Designing a minibinder against a nucleoside diphosphate kinase regulator

The target is the nucleoside diphosphate kinase regulator from Erythrobacteraceae, possibly a single domain of it.

Target sequence: MSNADQSRPAIHLLDSEADRIADLAYMSKAKAPQAAARLIEEIDRAQIHTSDSLPDDVVTMLSEVDFIDENSGTSRSVTLVWPSEANIDEGRLSILSLVGSGLIGMQQGSSIEWPDRSDTPHILRIEKVSQPARPATEGDNSL

Starting binder sequence: SILEKFRELFRRNPGAFDVFVREARRILGVDIHPSRSSLSEEEFEEFVEKQVDGLDLLFSPDQMEKLHERIEREGRALN

This is the structural model for those sequences.
Amino acid sequence: MSNADQSRPAIHLLDSEADRIADLAYMSKAKAPQAAARLIEEIDRAQIHTSDSLPDDVVTMLSEVDFIDENSGTSRSVTLVWPSEANIDEGRLSILSLVGSGLIGMQQGSSIEWPDRSDTPHILRIEKVSQPARPATEGDNSL
Amino acid sequence: SILEKFRELFRRNPGAFDVFVREARRILGVDIHPSRSSLSEEEFEEFVEKQVDGLDLLFSPDQMEKLHERIEREGRALN
């Protein structure tokens, strides 16, 4: 059972976020096993960037992401946030949700899929990534 | 499982089912309007599973537990 058929590109992570995402994933293995497993796997193979080298169309924490649900054809806009900041009524999607764990580090135009309880995989396509206003100078805290 | 927790809640509290339908419609952007009484047991189980599958994509497990608690609480207020 080769992984030759599974050549998904490595995700892109900011060096300022990568350690926090990894710590979160490991702490969440019991409570959010599917998201944690995905995050751990993707972090192991991620390309780590400084803010200068990260493409503008990569999903980071606090990015606004427009995506299409391929199964239904509907569009959504969410902001990717840390779990304590989640509020779906305001479109703030936790990184520990299935969709959130799939979005982090993905580039605009990428597709993401998950198995579900049915035969049909759930597929989302990232249509637009918009970055938040960023500090003009480096800060020492996470967002 | 969270799916079985939702099914159990809705069997014992039809008001909670009405809250769930409203929330699923709003959160998932779907045009759904059943009442519990309009669904057979099989239809009820399939309906709840479909919506929970969609919500599981958007909510972390902790958020799903909180959503269940909120729906239970609001459903109690309706009964």

All structures and binding outcomes here are computed predictions, and none has been measured.

Trial 1. The swap Q51→K falls in the binder's third helix, where the glutamine has no lasting contact with the target. The variant is predicted to underperform the starting binder, which remains the working design. The lysine makes no lasting contact either. It adds a positive charge, but nothing at the interface explains the loss.

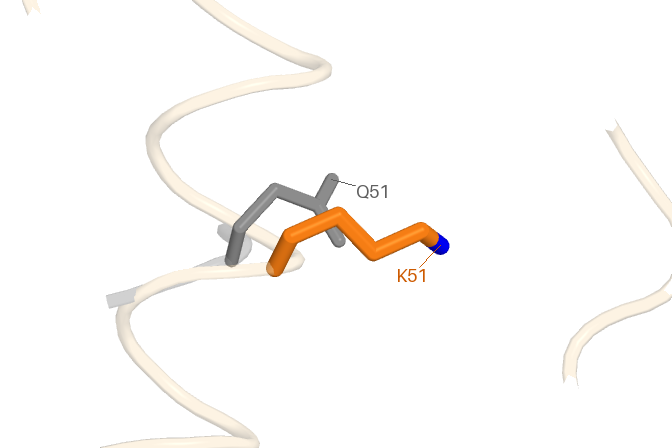
Close-up of Q51→K, with the old side chain gray and the new one orange; target residues are blue in these views, but none is near enough to appear here. Here and below, any dashes link polar atoms that lie close in one sampled model; the discussion ignores those that don't recur across predictions.

Trial 2. R26, in the binder's second helix, forms a salt bridge with D89 in a target loop. Applied to the working design, R26→Y strongly disfavors predicted binding and is dropped. The variant cannot be placed on the target with confidence. Tyrosine has no positive charge to offer the aspartate, which suggests that this ion pair helps hold the binder in position.

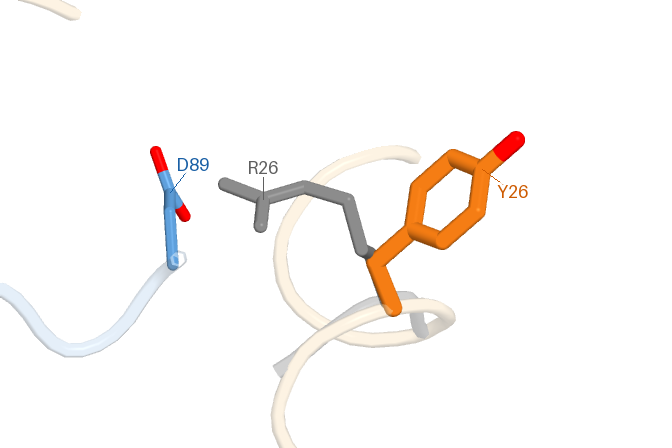
R26→Y beside target D89, with the variant laid onto the earlier design's pose.

Trial 3. D56→E lengthens an acidic side chain in the binder's third helix that pairs with R117 in a target loop. From what the model says, the swap likely enhances binding, and it enters the working design. The glutamate keeps the salt bridge. Its extra methylene may let the carboxylate meet the arginine at a more comfortable distance or angle.

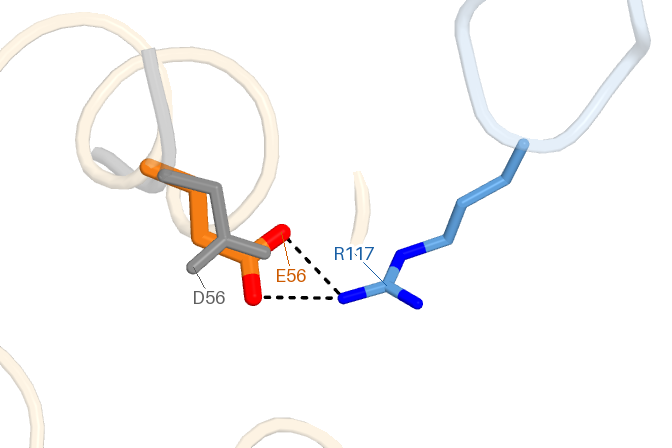
D56→E with target R117.

Trial 4. P61, in the binder's fourth helix, rests against target K31 and A32. With P61→N, the binder is predicted to fall far short of the working design, so proline stays. The asparagine donates a hydrogen bond to the backbone of K31, but the ring's packing is gone, and binder L58 loses its contact with target R76. A new hydrogen bond apparently cannot make up for a rigid, nonpolar ring that may also help shape the neighboring backbone.

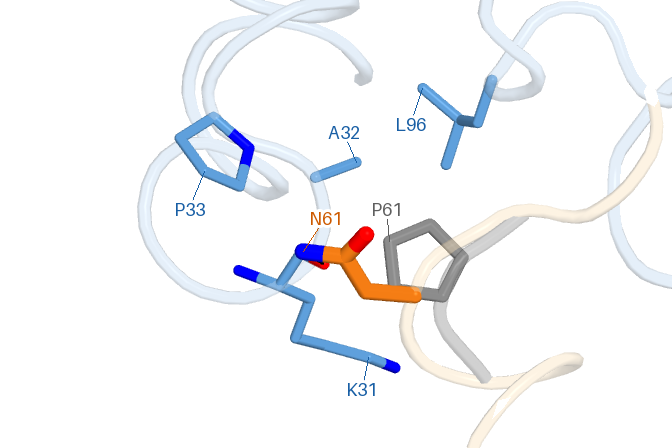
P61→N with target K31, A32, P33 and L96.

Trial 5. Next along the same helix, binder D62 only grazes target K31. The swap D62→W is predicted to disfavor binding heavily and is discarded. No reliable bound arrangement emerges, so the cause is uncertain. The large indole may crowd the edge of the interface, or the aspartate's negative charge may be useful near the lysine.

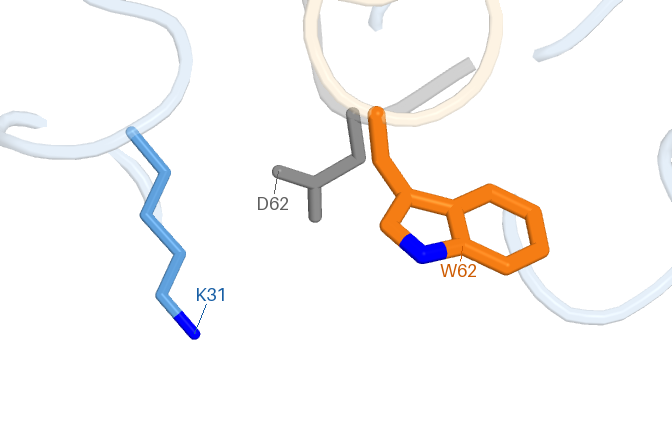
D62→W with target K31.

Trial 6. F59→Y adds a hydroxyl to a ring that sits in the loop between the binder's third and fourth helices and packs against target I88. According to the model, this likely diminishes binding, and the working design keeps phenylalanine. The tyrosine still lies against I88, so no lost contact accounts for the result. The site may have little room for a longer side chain, or may suit a polar group poorly.

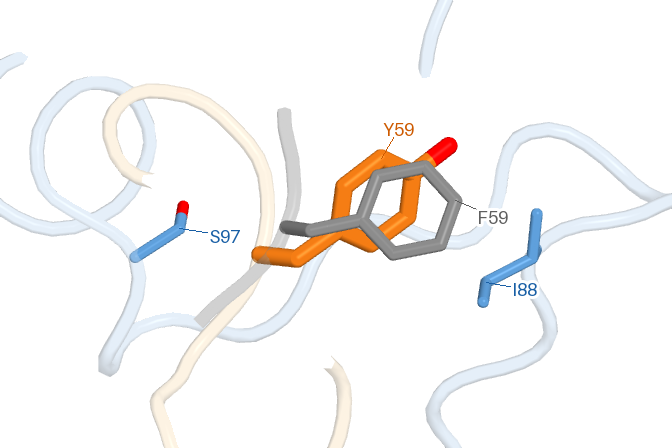
F59→Y with target I88 and S97.

Trial 7. R7, in the binder's first helix, has no consistent partner on the target. Assessed computationally, R7→I underperforms the working design and is set aside. The isoleucine finds no partner either, leaving the result unexplained by contacts. An indirect effect is possible, since the swap removes a charge and β-branched residues are less favorable in helices than arginine.

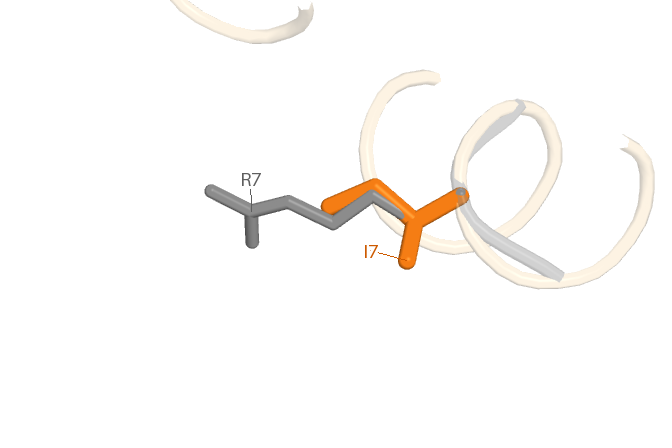
R7→I, with the old binder laid onto the new pose and no target residue close enough to draw.

Trial 8. V52, in the binder's third helix, just brushes target R117. Applied to the working design, V52→Y is about neutral for predicted binding, and valine is retained. The tyrosine does pack against R117, and binder E49 gains a salt bridge to the same arginine. These additions bring no clear benefit, perhaps because binder D53 and E56 already serve that side chain well.

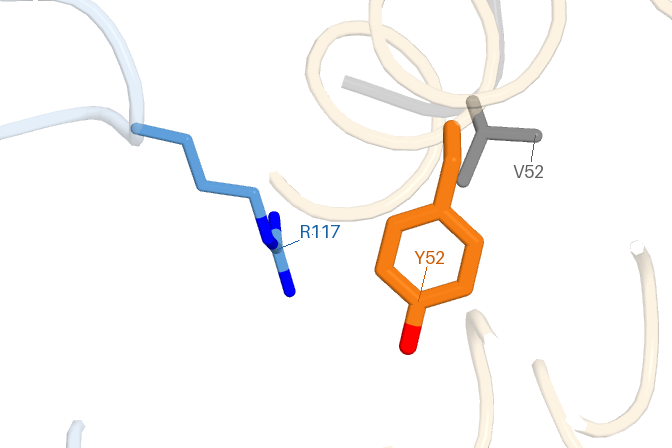
V52→Y with target R117.

Trial 9. E56→K reverses the charge of the binder glutamate that pairs with target R117. The model indicates that binding likely drops sharply, so glutamate stays. The variant has no trustworthy placement on the target. Lysine would both break the salt bridge and bring a positive charge up to the arginine, a plausible reason for so large a loss.

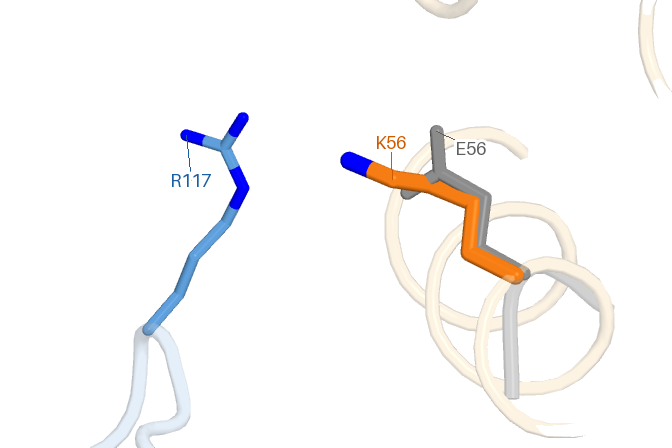
E56→K with target R117.

Trial 10. Q63, in the binder's fourth helix, lightly touches target A86 and S94. With Q63→F, the binder is predicted to perform far below the working design, and the swap is not kept. Here too, the model cannot settle on a complex. As in trial 5, an aromatic ring replaces a polar side chain at the rim, where a light touch may mean there is little spare room.

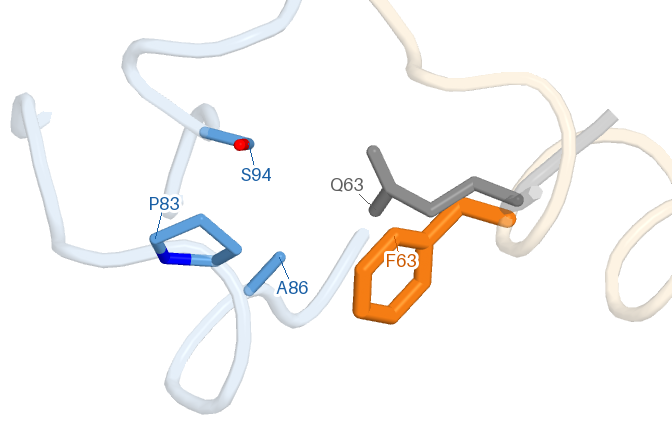
Q63→F with target P83, A86 and S94.

Trial 11. G29 lies in the loop after the binder's second helix and makes no regular contact with the target. Applied to the working design, G29→Q favors predicted binding and is carried forward alongside E56. The glutamine just reaches target S75 and R76. It may help by extending the interface a little, or by making the loop less flexible than glycine leaves it.

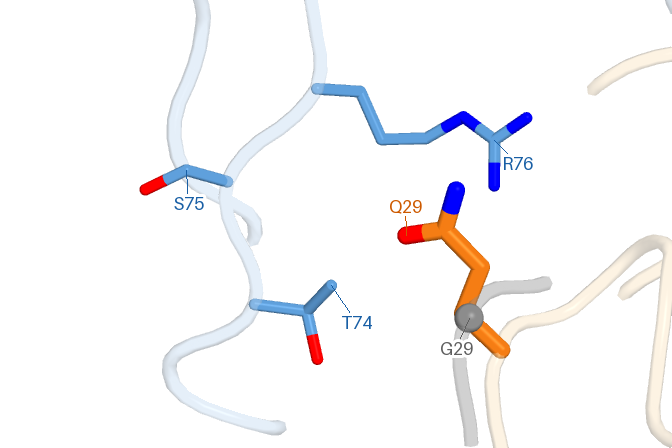
G29→Q with target T74, S75 and R76.

Trial 12. F59→L returns to the binder loop residue that packs against target I88, now exchanging the ring for a branched aliphatic chain. From what the model says, the swap likely enhances binding by a wide margin, and it joins the working design. Leucine keeps the contact with I88, while binder Q29 now packs properly against target R76. Leucine ranks above phenylalanine, and phenylalanine above tyrosine, which suggests that a compact nonpolar side chain lets the binder sit closer here.

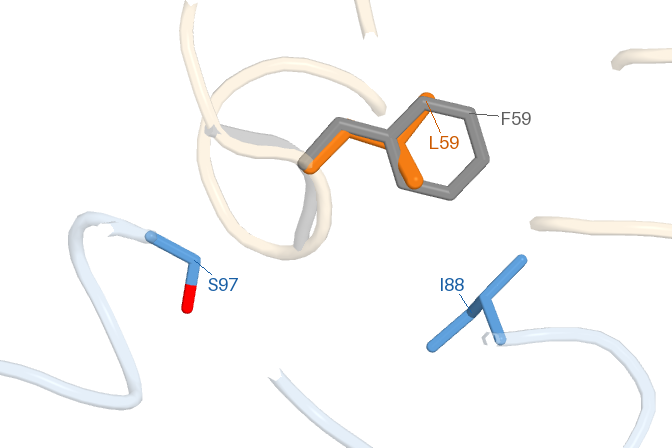
F59→L with target I88 and S97.

Trial 13. K5→R exchanges one basic residue for another in the binder's first helix, at a position with no persistent target contact. The variant is predicted to perform much like the working design, so lysine remains. The arginine does not engage the target either. With the charge preserved and the interface uninvolved, little change is to be expected.

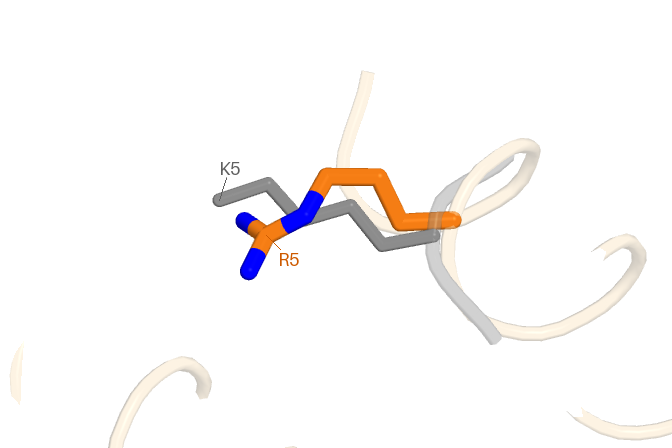
K5→R, with no target residue near enough to be shown.

Trial 14. L57, in the binder's third helix, packs against target L98, V99 and H122, and its backbone hydrogen-bonds to that of V99. Applied to the working design, L57→P severely disfavors predicted binding and is rejected. The proline variant has backbone hydrogen bonds to L98 and V99 and touches target W114, but all of the leucine's packing is lost. Backbone bonds alone thus seem insufficient, and a side chain probably has to fill this largely nonpolar patch. Proline may also distort the helix.

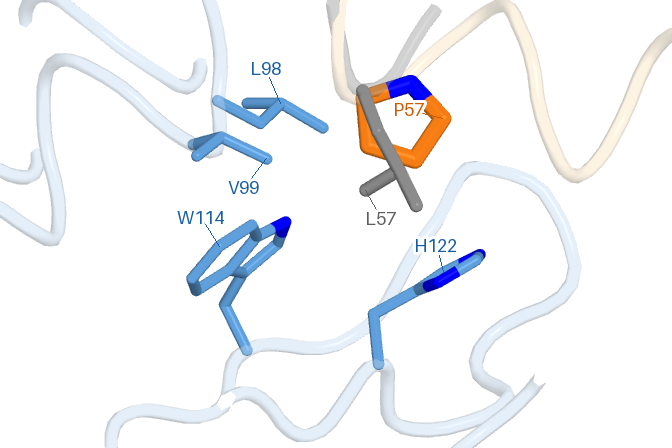
L57→P with target L98, V99, W114 and H122.

Trial 15. L3, near the start of the binder's first helix, leans on target R117. In the model, L3→R likely has little or no effect on binding, and the working design is unchanged. The new arginine holds no steady contact with the target, so the leucine's packing appears dispensable. Unlike the lysine of trial 9, this positive charge displaces no salt bridge and may simply point away.

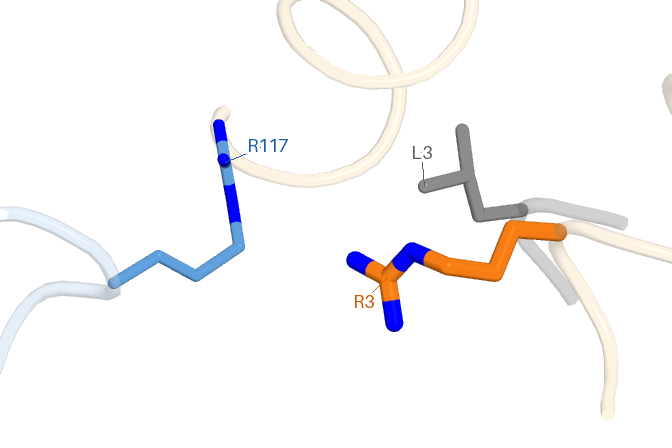
L3→R with target R117.

Trial 16. E56→W puts a large, uncharged ring in place of the binder glutamate paired with target R117. Assessed in the model, the variant underperforms the working design, and glutamate is kept. The salt bridge disappears, and the tryptophan only skims target L98. Binder L57 gains a backbone hydrogen bond to L98 but stops packing against V99. Charge seems to govern position 56, since both acids do well, the neutral ring costs something, and the positive lysine costs much more.

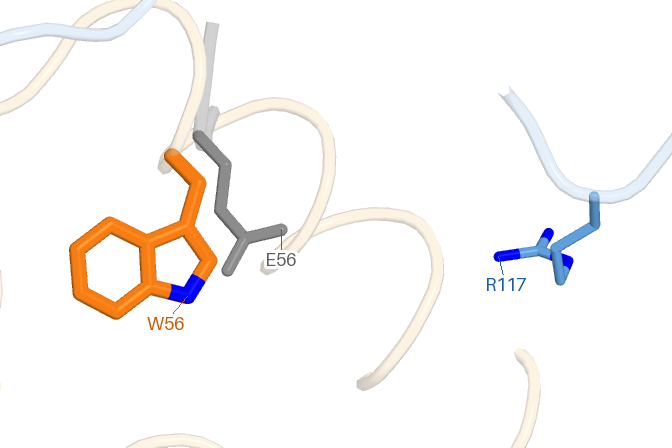
E56→W with target R117.

The best design overall carries G29→Q + D56→E + F59→L. It is predicted to bind far better than the starting binder, and its interface is modelled with confidence.

Final binder sequence: SILEKFRELFRRNPGAFDVFVREARRILQVDIHPSRSSLSEEEFEEFVEKQVDGLELLLSPDQMEKLHERIEREGRALN

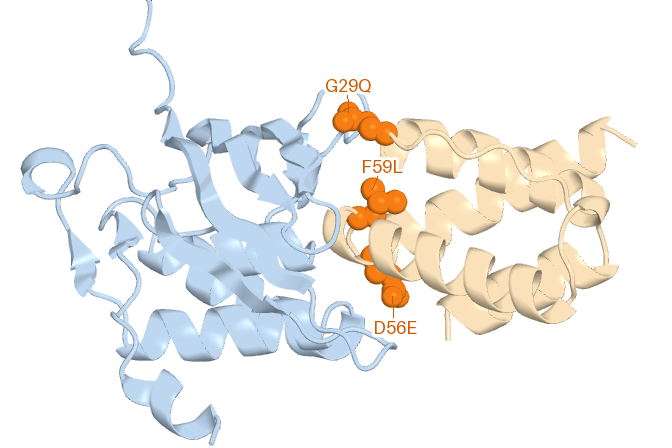
The whole final complex, with the target pale blue, the binder pale orange and the side chains that differ from the start shown as orange spheres.

The predictions favor a binder that combines matched charges with snug nonpolar packing. Target R117 wants an acid at binder position 56, preferably glutamate, and target D89 is served by arginine at position 26. Leucine at 57 covers the patch of target L98, V99 and H122, a compact leucine at 59 suits target I88, and proline at 61 fits against target K31 and A32. At the edge, glutamine at 29 is preferred to glycine and reaches target R76.

Other binder residues contribute in the final model but were never varied, so their preferences are unknown. I27 packs against target I88 and makes a backbone hydrogen bond to R76, L58 meets L93, and S60 meets L96. D53 pairs with target R117, although it also lies near the like-charged D116.

The predictions argue against removing or reversing the charge at binder position 56, and against aromatic rings at 26, 59, 62 and 63. They also disfavor giving up the packing at 57 or 61, even when a hydrogen bond is gained. Extra contact with target R117 from position 52 brings no clear gain, and positions away from the interface still call for care, as lysine at 51 and isoleucine at 7 both lower predicted binding.